Side-chain substitutions in a minibinder for a DUF1203 protein

The target is a DUF1203 domain-containing protein from Actinomycetes.

Target sequence: MSTYEIVPISPERLDAMRVKDEDEFGNPWKPFPAEGWEPLRCCLRKAEPGEAVALICYTPWTEPSPWMEAGPVFVHAERCGGYPTPDRYPDDMARGKCMFNTFDHDGNRAYDHITFVSPGDSYEETLAELLGRPEVAFVHVRSVAAGCLAFEARPAR

Starting binder sequence: MKKYKVKYEGLESEALREFFFEQVEEMLERFGKKAEEKGLDDEEFMTFALYQAGQEVAREIWINDNGDNDYPKVQVSFVDGIFHVNLERR

The two are predicted to dock like this:
């Protein structure tokens, strides 16, 4: 049992984008058939070839912040089942070199805690260790190569 | 200590370029030891630093535009020995 909770993109925020036919930054909602390599951030798995997906601009921040960061993510075009095991690190995202971008309880970037994880290390153990530190309130996991957000993680409730 | 060529687009004012490179130097200084300890090679670490600096600039541009345009898309690539940093606005 891990000591953290994986927080993917909110299904309710995605549904609102689908109804409005645009993402939260005003870009049109444009579904297309996946090639099968796209990492889906709604459910934290790789898309299957032919699945209807969309590329949107997304920020995990729900309130204004000087640390706000927004960028492209892939999601299902239609509402999906989400990520079913939030207490476990998603297998499809446990690859490549990642930045574990840490934040404190005021929502400020906790620079001293930020680290990298490579495919020789344990993604799950590193995430659990960081979130066990009293100074760390949450982590944004991002790829080193492209900087894209994979997910947010918080201590288990 | 290696020097890399960096080409950039979307950093049209001297002030933005100065801010960008100040952020790059800060990322290199702050994270260099940890990146080495965690096995990032020079290209991976420079990509990280350039991307993070690009995000600092993107946020500054977006805030100064009062959200009138899309958040600038930051892209970093390494092609033929040259880093390319692109801040694309619509």
């Amino acid at each position: 049992m891990s000591t953290y909770e994986i927080v993917p993109i909110s299904p309710e925020r995605l549904d609102a984008m689908r109804v409005k036919d645009e993402d939260e930054f005003g870009n049109p909602w444009k579904p297309f058939p996946a090639e099968g390599w796209e990492p889906l951030r709604c459910c934290l798995r790789k898309a299957e070839p032919g699945e209807a997906v969309a590329l949107i601009c997304y920020t995990p921040w729900t309130e204004p912040s000087p640390w706000m960061e927004a960028g492209p993510v892939f999601v299902h075009a239609e509402r999906c089942g989400g990520y079913p095991t939030p207490d476990r690190y998603p297998d499809d995202m446990a690859r490549g070199k990642c930045m574990f971008n840490t934040f404190d309880h005021d929502g400020n970037r906790a620079y001293d805690h930020i680290t990298f994880v490579s495919p020789g290390d344990s993604y799950e153990e590193t995430l659990a260790e960081l979130l066990g530190r009293p100074e760390v309130a949450f982590v944004h996991v991002r790829s080193v190569a492209a900087g894209c957000l994979a997910f947010e993680a918080r201590p288990a409730r | 200590m290696k020097k890399y060529k960096v080409k950039y687009e979307g950093l049209e004012s001297e002030a933005l370029r100065e801010f960008f490179f100040e952020q790059v130097e800060e990322m290199l200084e702050r994270f260099g030891k940890k990146a080495e300890e965690k096995g990032l090679d020079d290209e991976e670490f420079m990509t990280f630093a350039l991307y993070q600096a690009g995000q600092e600039v993107a946020r500054e541009i977006w805030i100064n535009d009062n959200g009138d345009n899309d958040y600038p898309k930051v892209q970093v690539s390494f092609v033929d020995g040259i880093f390319h940093v692109n801040l694309e606005r619509r």

All structures and binding outcomes here are predictions from modeled complexes, and none was measured.

The first round changed the binder's Met27 to Phe, in the first helix, where the methionine had no steady contact with the target. The substitution was predicted to be very harmful, and the starting design remained the baseline. The variant could not be placed reliably on the target. A rigid ring may have fit poorly where a flexible chain had been.

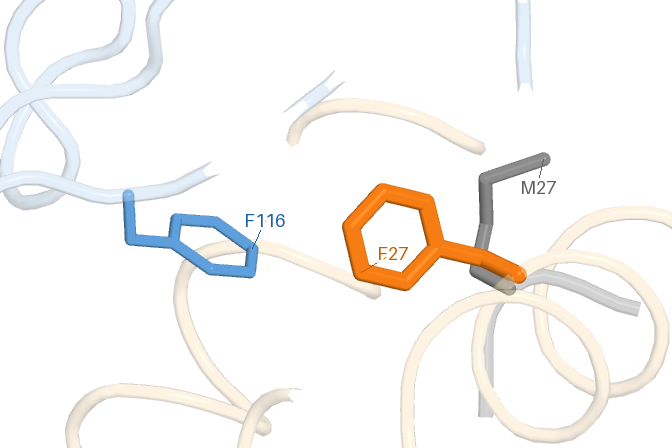
Met27 to Phe, overlaid near target Phe116, with the old side chain gray, the new one orange and target residues blue. In every panel, a dashed line is a polar contact in that particular model; a bond that most other predictions lack is treated as absent in the text.

Next came Gln75 to Ile, at a position in the binder's second strand with no consistent target contact. It scored below the baseline and was dropped. Its placement was uncertain, and with no contact to lose, the interface offered no explanation.

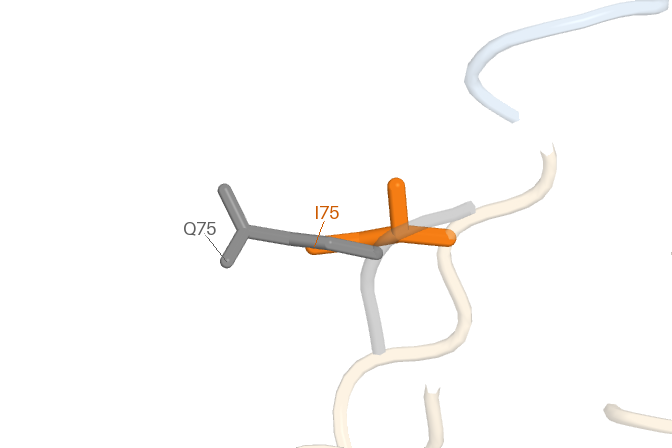
Gln75 to Ile, with no target residue close enough to draw.

Phe48 to Ile altered a residue in the binder's second helix that lay against the target's Met99 and Phe116. This was predicted to weaken binding and was not kept. No dependable complex emerged. Isoleucine is also hydrophobic, but it probably could not cover this patch as the broad ring had.

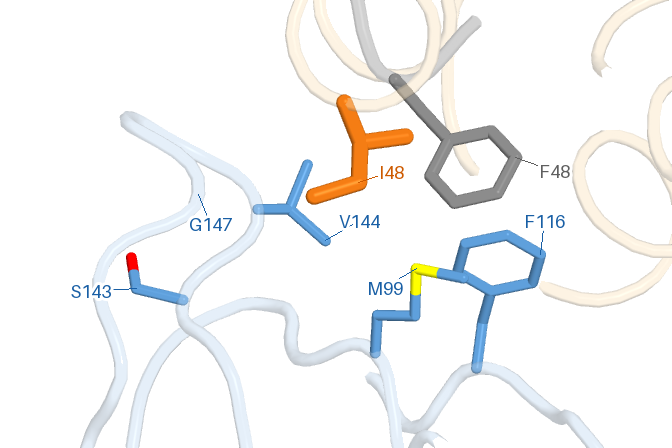
Phe48 to Ile among target Met99, Phe116, Ser143, Val144 and Gly147.

In the loop between the binder's helices, Leu40 touched target Lys97, Phe116 and Val144. Leu40 to Asn was strongly disfavored by the calculation, which found no clear binding position. A polar amide was likely a poor partner for these largely nonpolar surfaces, and the leucine stayed.

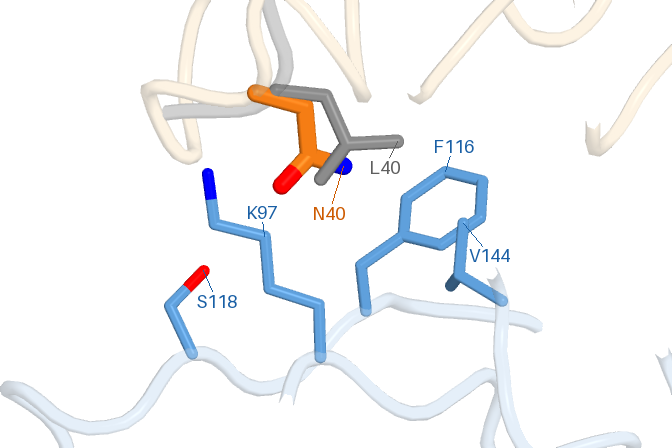
Leu40 to Asn, overlaid beside target Lys97, Phe116, Ser118 and Val144.

Tyr51 to Phe removed a hydroxyl from the second helix. The tyrosine had rested on target Ala146 and Gly147 and hydrogen bonded to the Gly147 backbone. The variant scored below the baseline and was set aside. Its orientation was unresolved, which suggested that the ring needed its polar tip as an anchor.

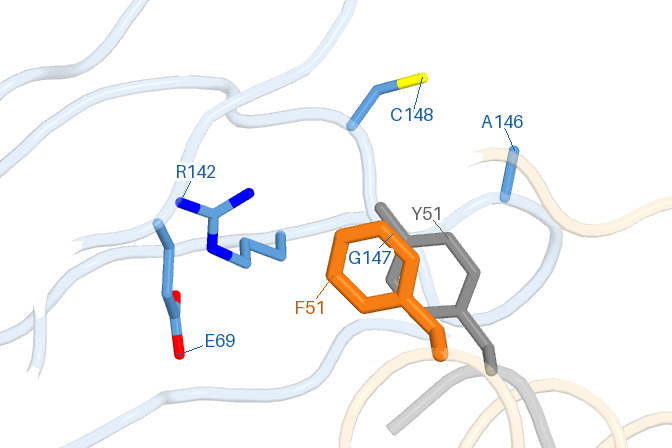
Tyr51 to Phe near target Glu69, Arg142, Ala146, Gly147 and Cys148.

Glu44 to Lys reversed a charge in the same helix, where the glutamate formed a salt bridge with target Lys97. Binding was predicted to weaken sharply, so the baseline held. The model gave no trustworthy complex. The likely cost was the lost ion pair, perhaps compounded by repulsion between two lysines.

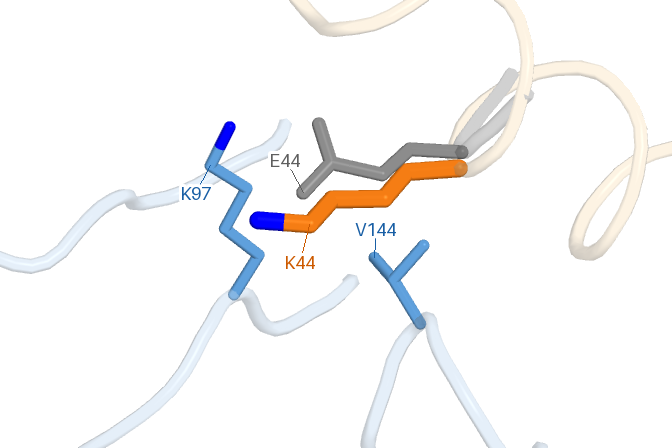
Glu44 to Lys, overlaid next to target Lys97 and Val144.

The following round tried Ala58 to Lys, farther along the second helix, where the alanine made no lasting target contact. It was predicted to strengthen binding greatly and became the baseline. Lys58 hydrogen bonded to the backbone of target Met68, and the binder shifted. Its Arg30 and Lys38 gained salt bridges to target Asp112 and Asp121, and its Met27 met target Tyr111. Three packing contacts disappeared: binder Phe31 with target Phe116, Lys34 with Thr115, and Leu40 with Lys97. The long lysine apparently reached a backbone carbonyl that alanine could not, and the resulting position may have suited the charged residues better.

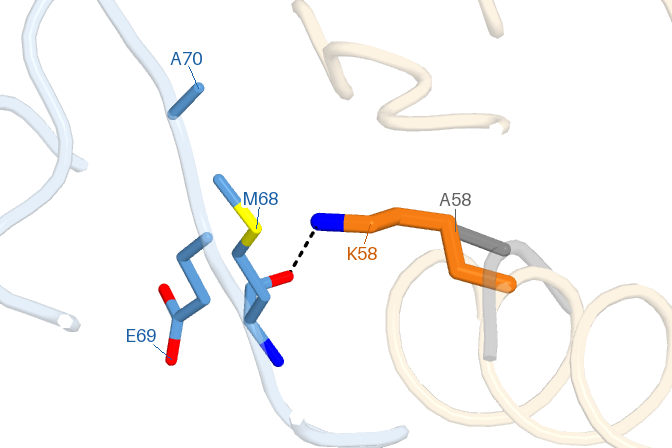
Ala58 to Lys, overlaid beside target Met68, Glu69 and Ala70.

Tyr71 to Phe changed a binder loop residue that had touched target Phe25, Met68 and Ala70 at the start but had no steady contact after the shift. The calculation disfavored it, and it was discarded. Phe71 settled against target Ser65, Pro66 and Met68, while binder Trp62 lost Ser65. The more hydrophobic ring may have competed with the tryptophan for that loop.

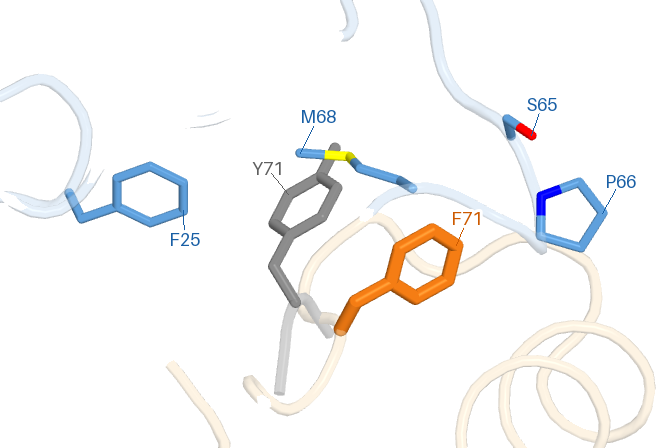
Tyr71 to Phe with target Phe25, Ser65, Pro66 and Met68.

Glu44 to Phe returned to the glutamate, which now touched target Val144 as well as pairing with Lys97. The variant scored far below the baseline and was not adopted. It could not be positioned with confidence. Both replacements had removed the negative charge, pointing to the salt bridge as the feature that mattered.

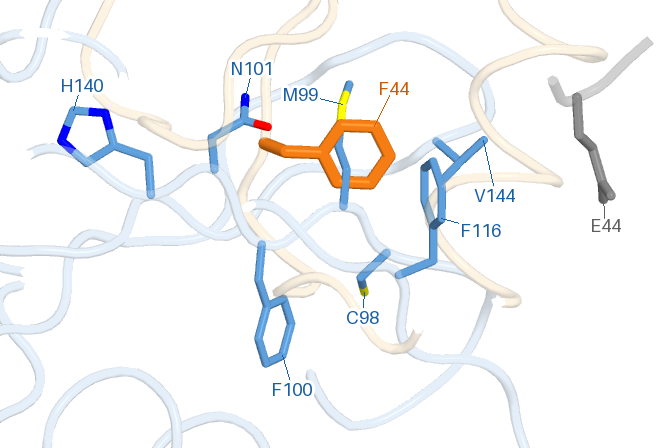
Glu44 to Phe, overlaid near target Met99, Phe116 and Val144.

Arg59, in the second helix, lay against target Pro66 and Trp67. Arg59 to Ile was predicted to be very harmful and was dropped. No reliable arrangement was found. Arginine's long chain and flat, charged end suit proline and aromatic rings, and a short, branched side chain probably could not take their place.

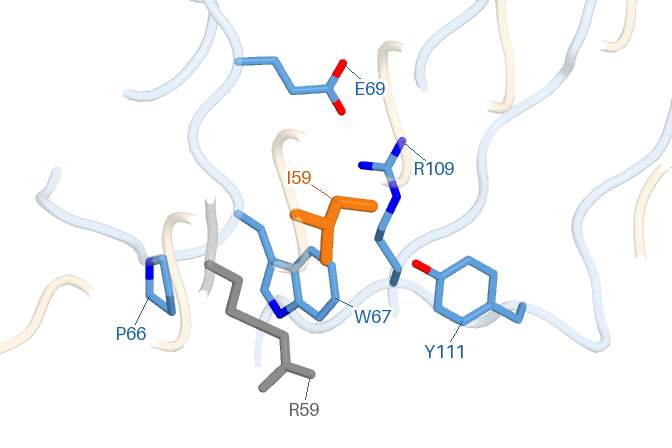
Arg59 to Ile, overlaid near target Pro66, Trp67, Glu69, Arg109 and Tyr111.

Val74 to Leu added one carbon in the binder's second strand, at a site with no steady target contact. It was predicted to be helpful and joined Lys58 in the baseline. Leu74 made no steady contact either, but binder Tyr51 gained packing on target Glu69 and a hydrogen bond to Asn101, while giving up packing on Arg142. Binder Gln52 also reached target Tyr111. The effect was presumably indirect, perhaps through internal packing that adjusted the second helix.

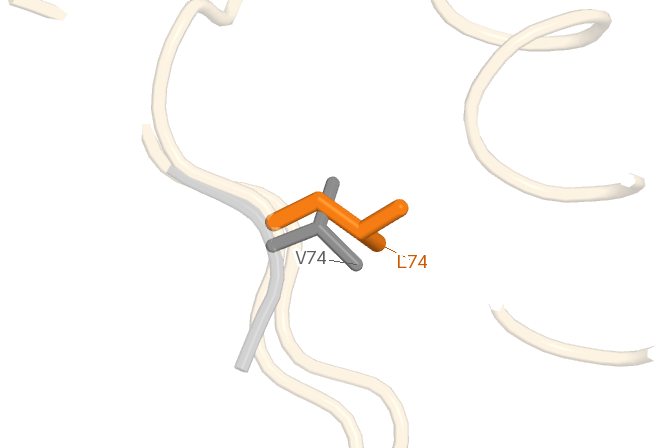
Val74 to Leu, with no target residue within drawing range.

Lys34 to Gln neutralized a first-helix residue that hydrogen bonded to the backbone of target Ile114 and lay along Thr115 and Phe116. The calculation strongly disfavored it, so the lysine stayed. Gln34 kept those contacts and added a hydrogen bond to the Phe116 backbone, and binder Tyr71 touched target Met68. However, binder Tyr51 and Gln52 both lost their bonds to target Asn101, and Gln52 left Tyr111. The local gain seems to have come at the expense of the second helix's fit.

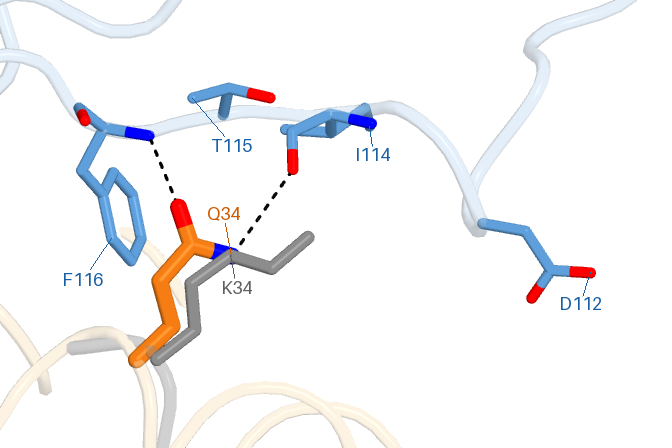
Lys34 to Gln alongside target Asp112, Ile114, Thr115 and Phe116.

Gln55, in the second helix, sat against target Trp67, Glu69 and Arg109 and hydrogen bonded to Glu69. Gln55 to Met was predicted to weaken binding substantially and was rejected. Methionine kept the packing but not the hydrogen bond. Although binder Leu40 gained target Val144, both bonds to target Asn101 vanished, as did the salt bridge from binder Arg30 to target Asp112. A site flanked by charges probably called for a polar side chain.

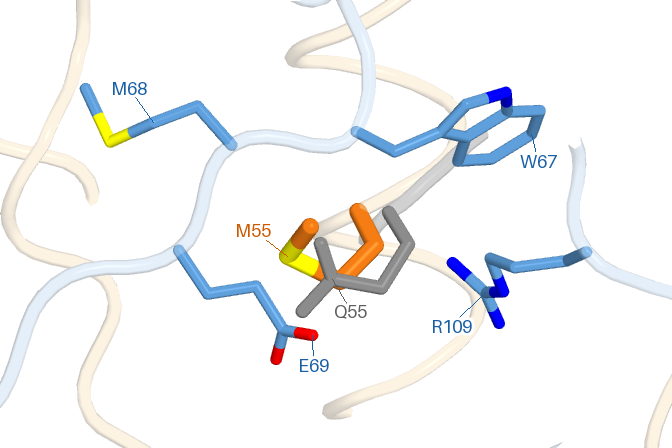
Gln55 to Met among target Trp67, Met68, Glu69 and Arg109.

Gln75 to Ile was then tried in the binder carrying Lys58 and Leu74, where the glutamine still had no steady target contact. It scored far below the baseline and was dropped again. Its placement was once more uncertain. Contacts explained neither result, though an effect on the binder's own fold was possible.

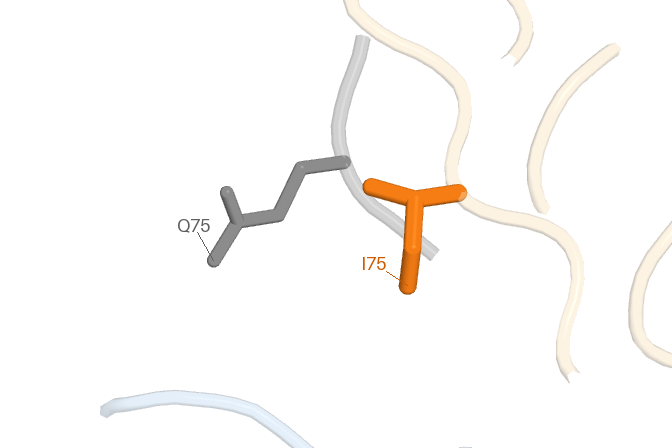
Gln75 to Ile in overlay, with no target residue near enough to show.

Thr47 to Val swapped a hydroxyl for a methyl group in the second helix, where the threonine only grazed target Val144 and Ala145. It was predicted to be harmless but no real improvement, and the baseline was unchanged. The similarly shaped valine brushed the same residues. Binder Glu44 lost target Val144 and binder Tyr51 lost its bond to target Asn101, suggesting that neither contact was essential alone.

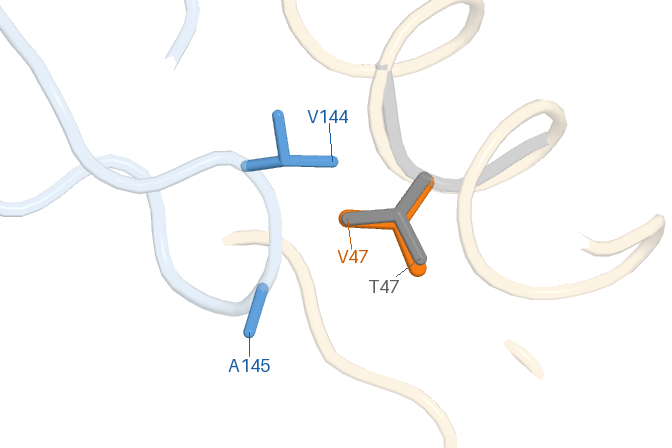
Thr47 to Val beside target Val144 and Ala145.

Leu40 to Ile revisited the loop between the helices, where the leucine now touched only target Phe116. It was heavily disfavored and not carried forward. Ile40 kept Phe116 and added Val144, while binder Phe31 and Tyr71 gained target Phe116 and Met68, respectively. But binder Glu44 lost target Val144, Phe48 lost Ile114, and Tyr51 lost a hydrogen bond to Glu69. Taken with the asparagine result, this suggested that the site needed leucine's shape as well as its hydrophobicity.

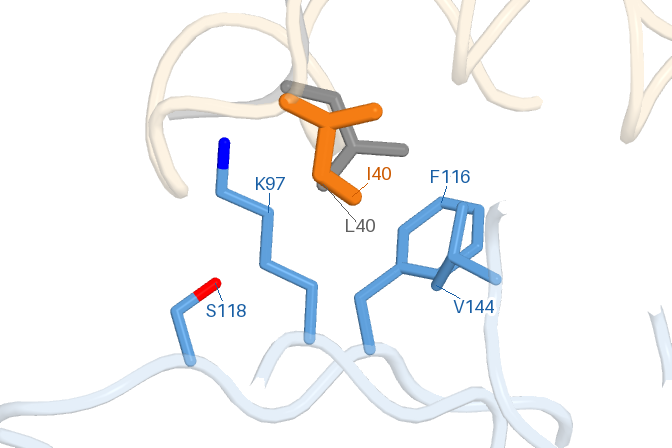
Leu40 to Ile near target Lys97, Phe116, Ser118 and Val144.

At the binder's C-terminus, Arg90 made only glancing contact with target Phe25. Arg90 to Tyr scored far below the baseline and was discarded. The tyrosine did pack against Phe25, but the salt bridge from binder Arg30 to target Asp112 disappeared. An aromatic contact at the edge may not have repaid that loss, although the link between the two changes was unclear.

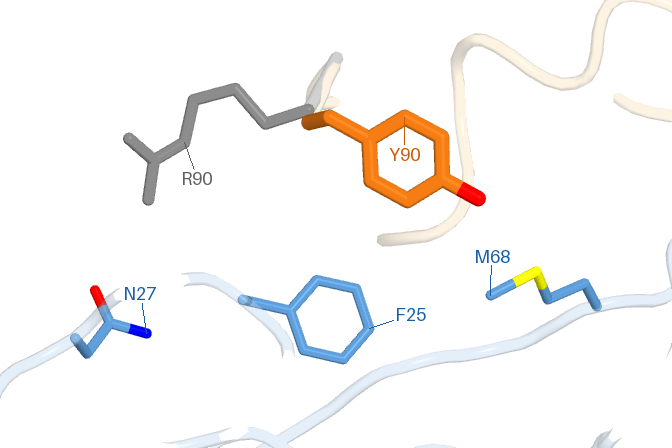
Arg90 to Tyr with target Phe25, Asn27 and Met68.

Pro72 to Ala changed a binder loop residue that rested on target Met68 and Ala70 and shared a backbone hydrogen bond with Ala70. It was predicted to be very harmful and was not kept. The variant had no well-defined binding position. Proline's ring probably supplied both packing and the rigidity to hold the backbone in place.

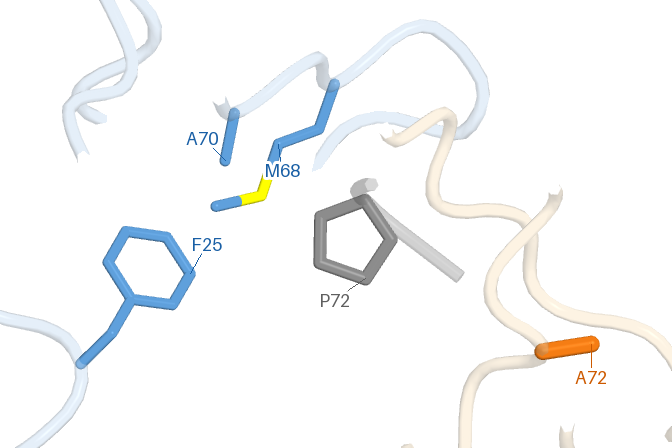
Pro72 to Ala, overlaid near target Phe25, Met68 and Ala70.

The best design overall carried two substitutions, Ala58 to Lys and Val74 to Leu. It scored far above the starting design, and its interface was modeled with confidence.

Final binder sequence: MKKYKVKYEGLESEALREFFFEQVEEMLERFGKKAEEKGLDDEEFMTFALYQAGQEVKREIWINDNGDNDYPKLQVSFVDGIFHVNLERR

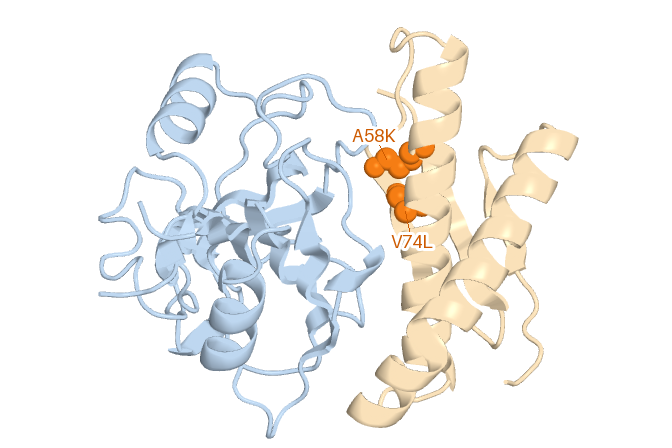
The whole final complex, with the target pale blue, the binder pale orange and the substituted side chains as orange spheres.

For this target, the predictions favor a hydrophobic patch supported by well-placed polar groups. Around target Met99, Ile114 and Phe116, they favor an aromatic ring at binder position 48 and leucine at 40. Nearby, they prefer a negative charge at 44 to pair with target Lys97, and lysine at 34 to reach the Ile114 backbone. Binder Tyr51 and Gln55 offer hydrogen-bonding tips to the polar region around target Glu69, with the tyrosine also reaching Asn101 and Arg142.

Along the target loop from Pro64 to Ala70, the calculation favors binder Lys58 for the Met68 backbone, Arg59 against Pro66 and Trp67, and a rigid Pro72. Behind the interface, it prefers leucine at 74 and glutamine at 75, while position 47 accepts threonine or valine. The modeled salt bridges from binder Arg30 and Lys38 to target Asp112 and Asp121 look worth preserving, though neither residue was substituted.

The predictions argue against replacing the binder's polar anchors with hydrophobic groups and against phenylalanine at 27. They also discourage chasing extra local contacts, since the substitutions at 34, 40, 71 and 90 that added them were all disfavored and all lost contacts elsewhere.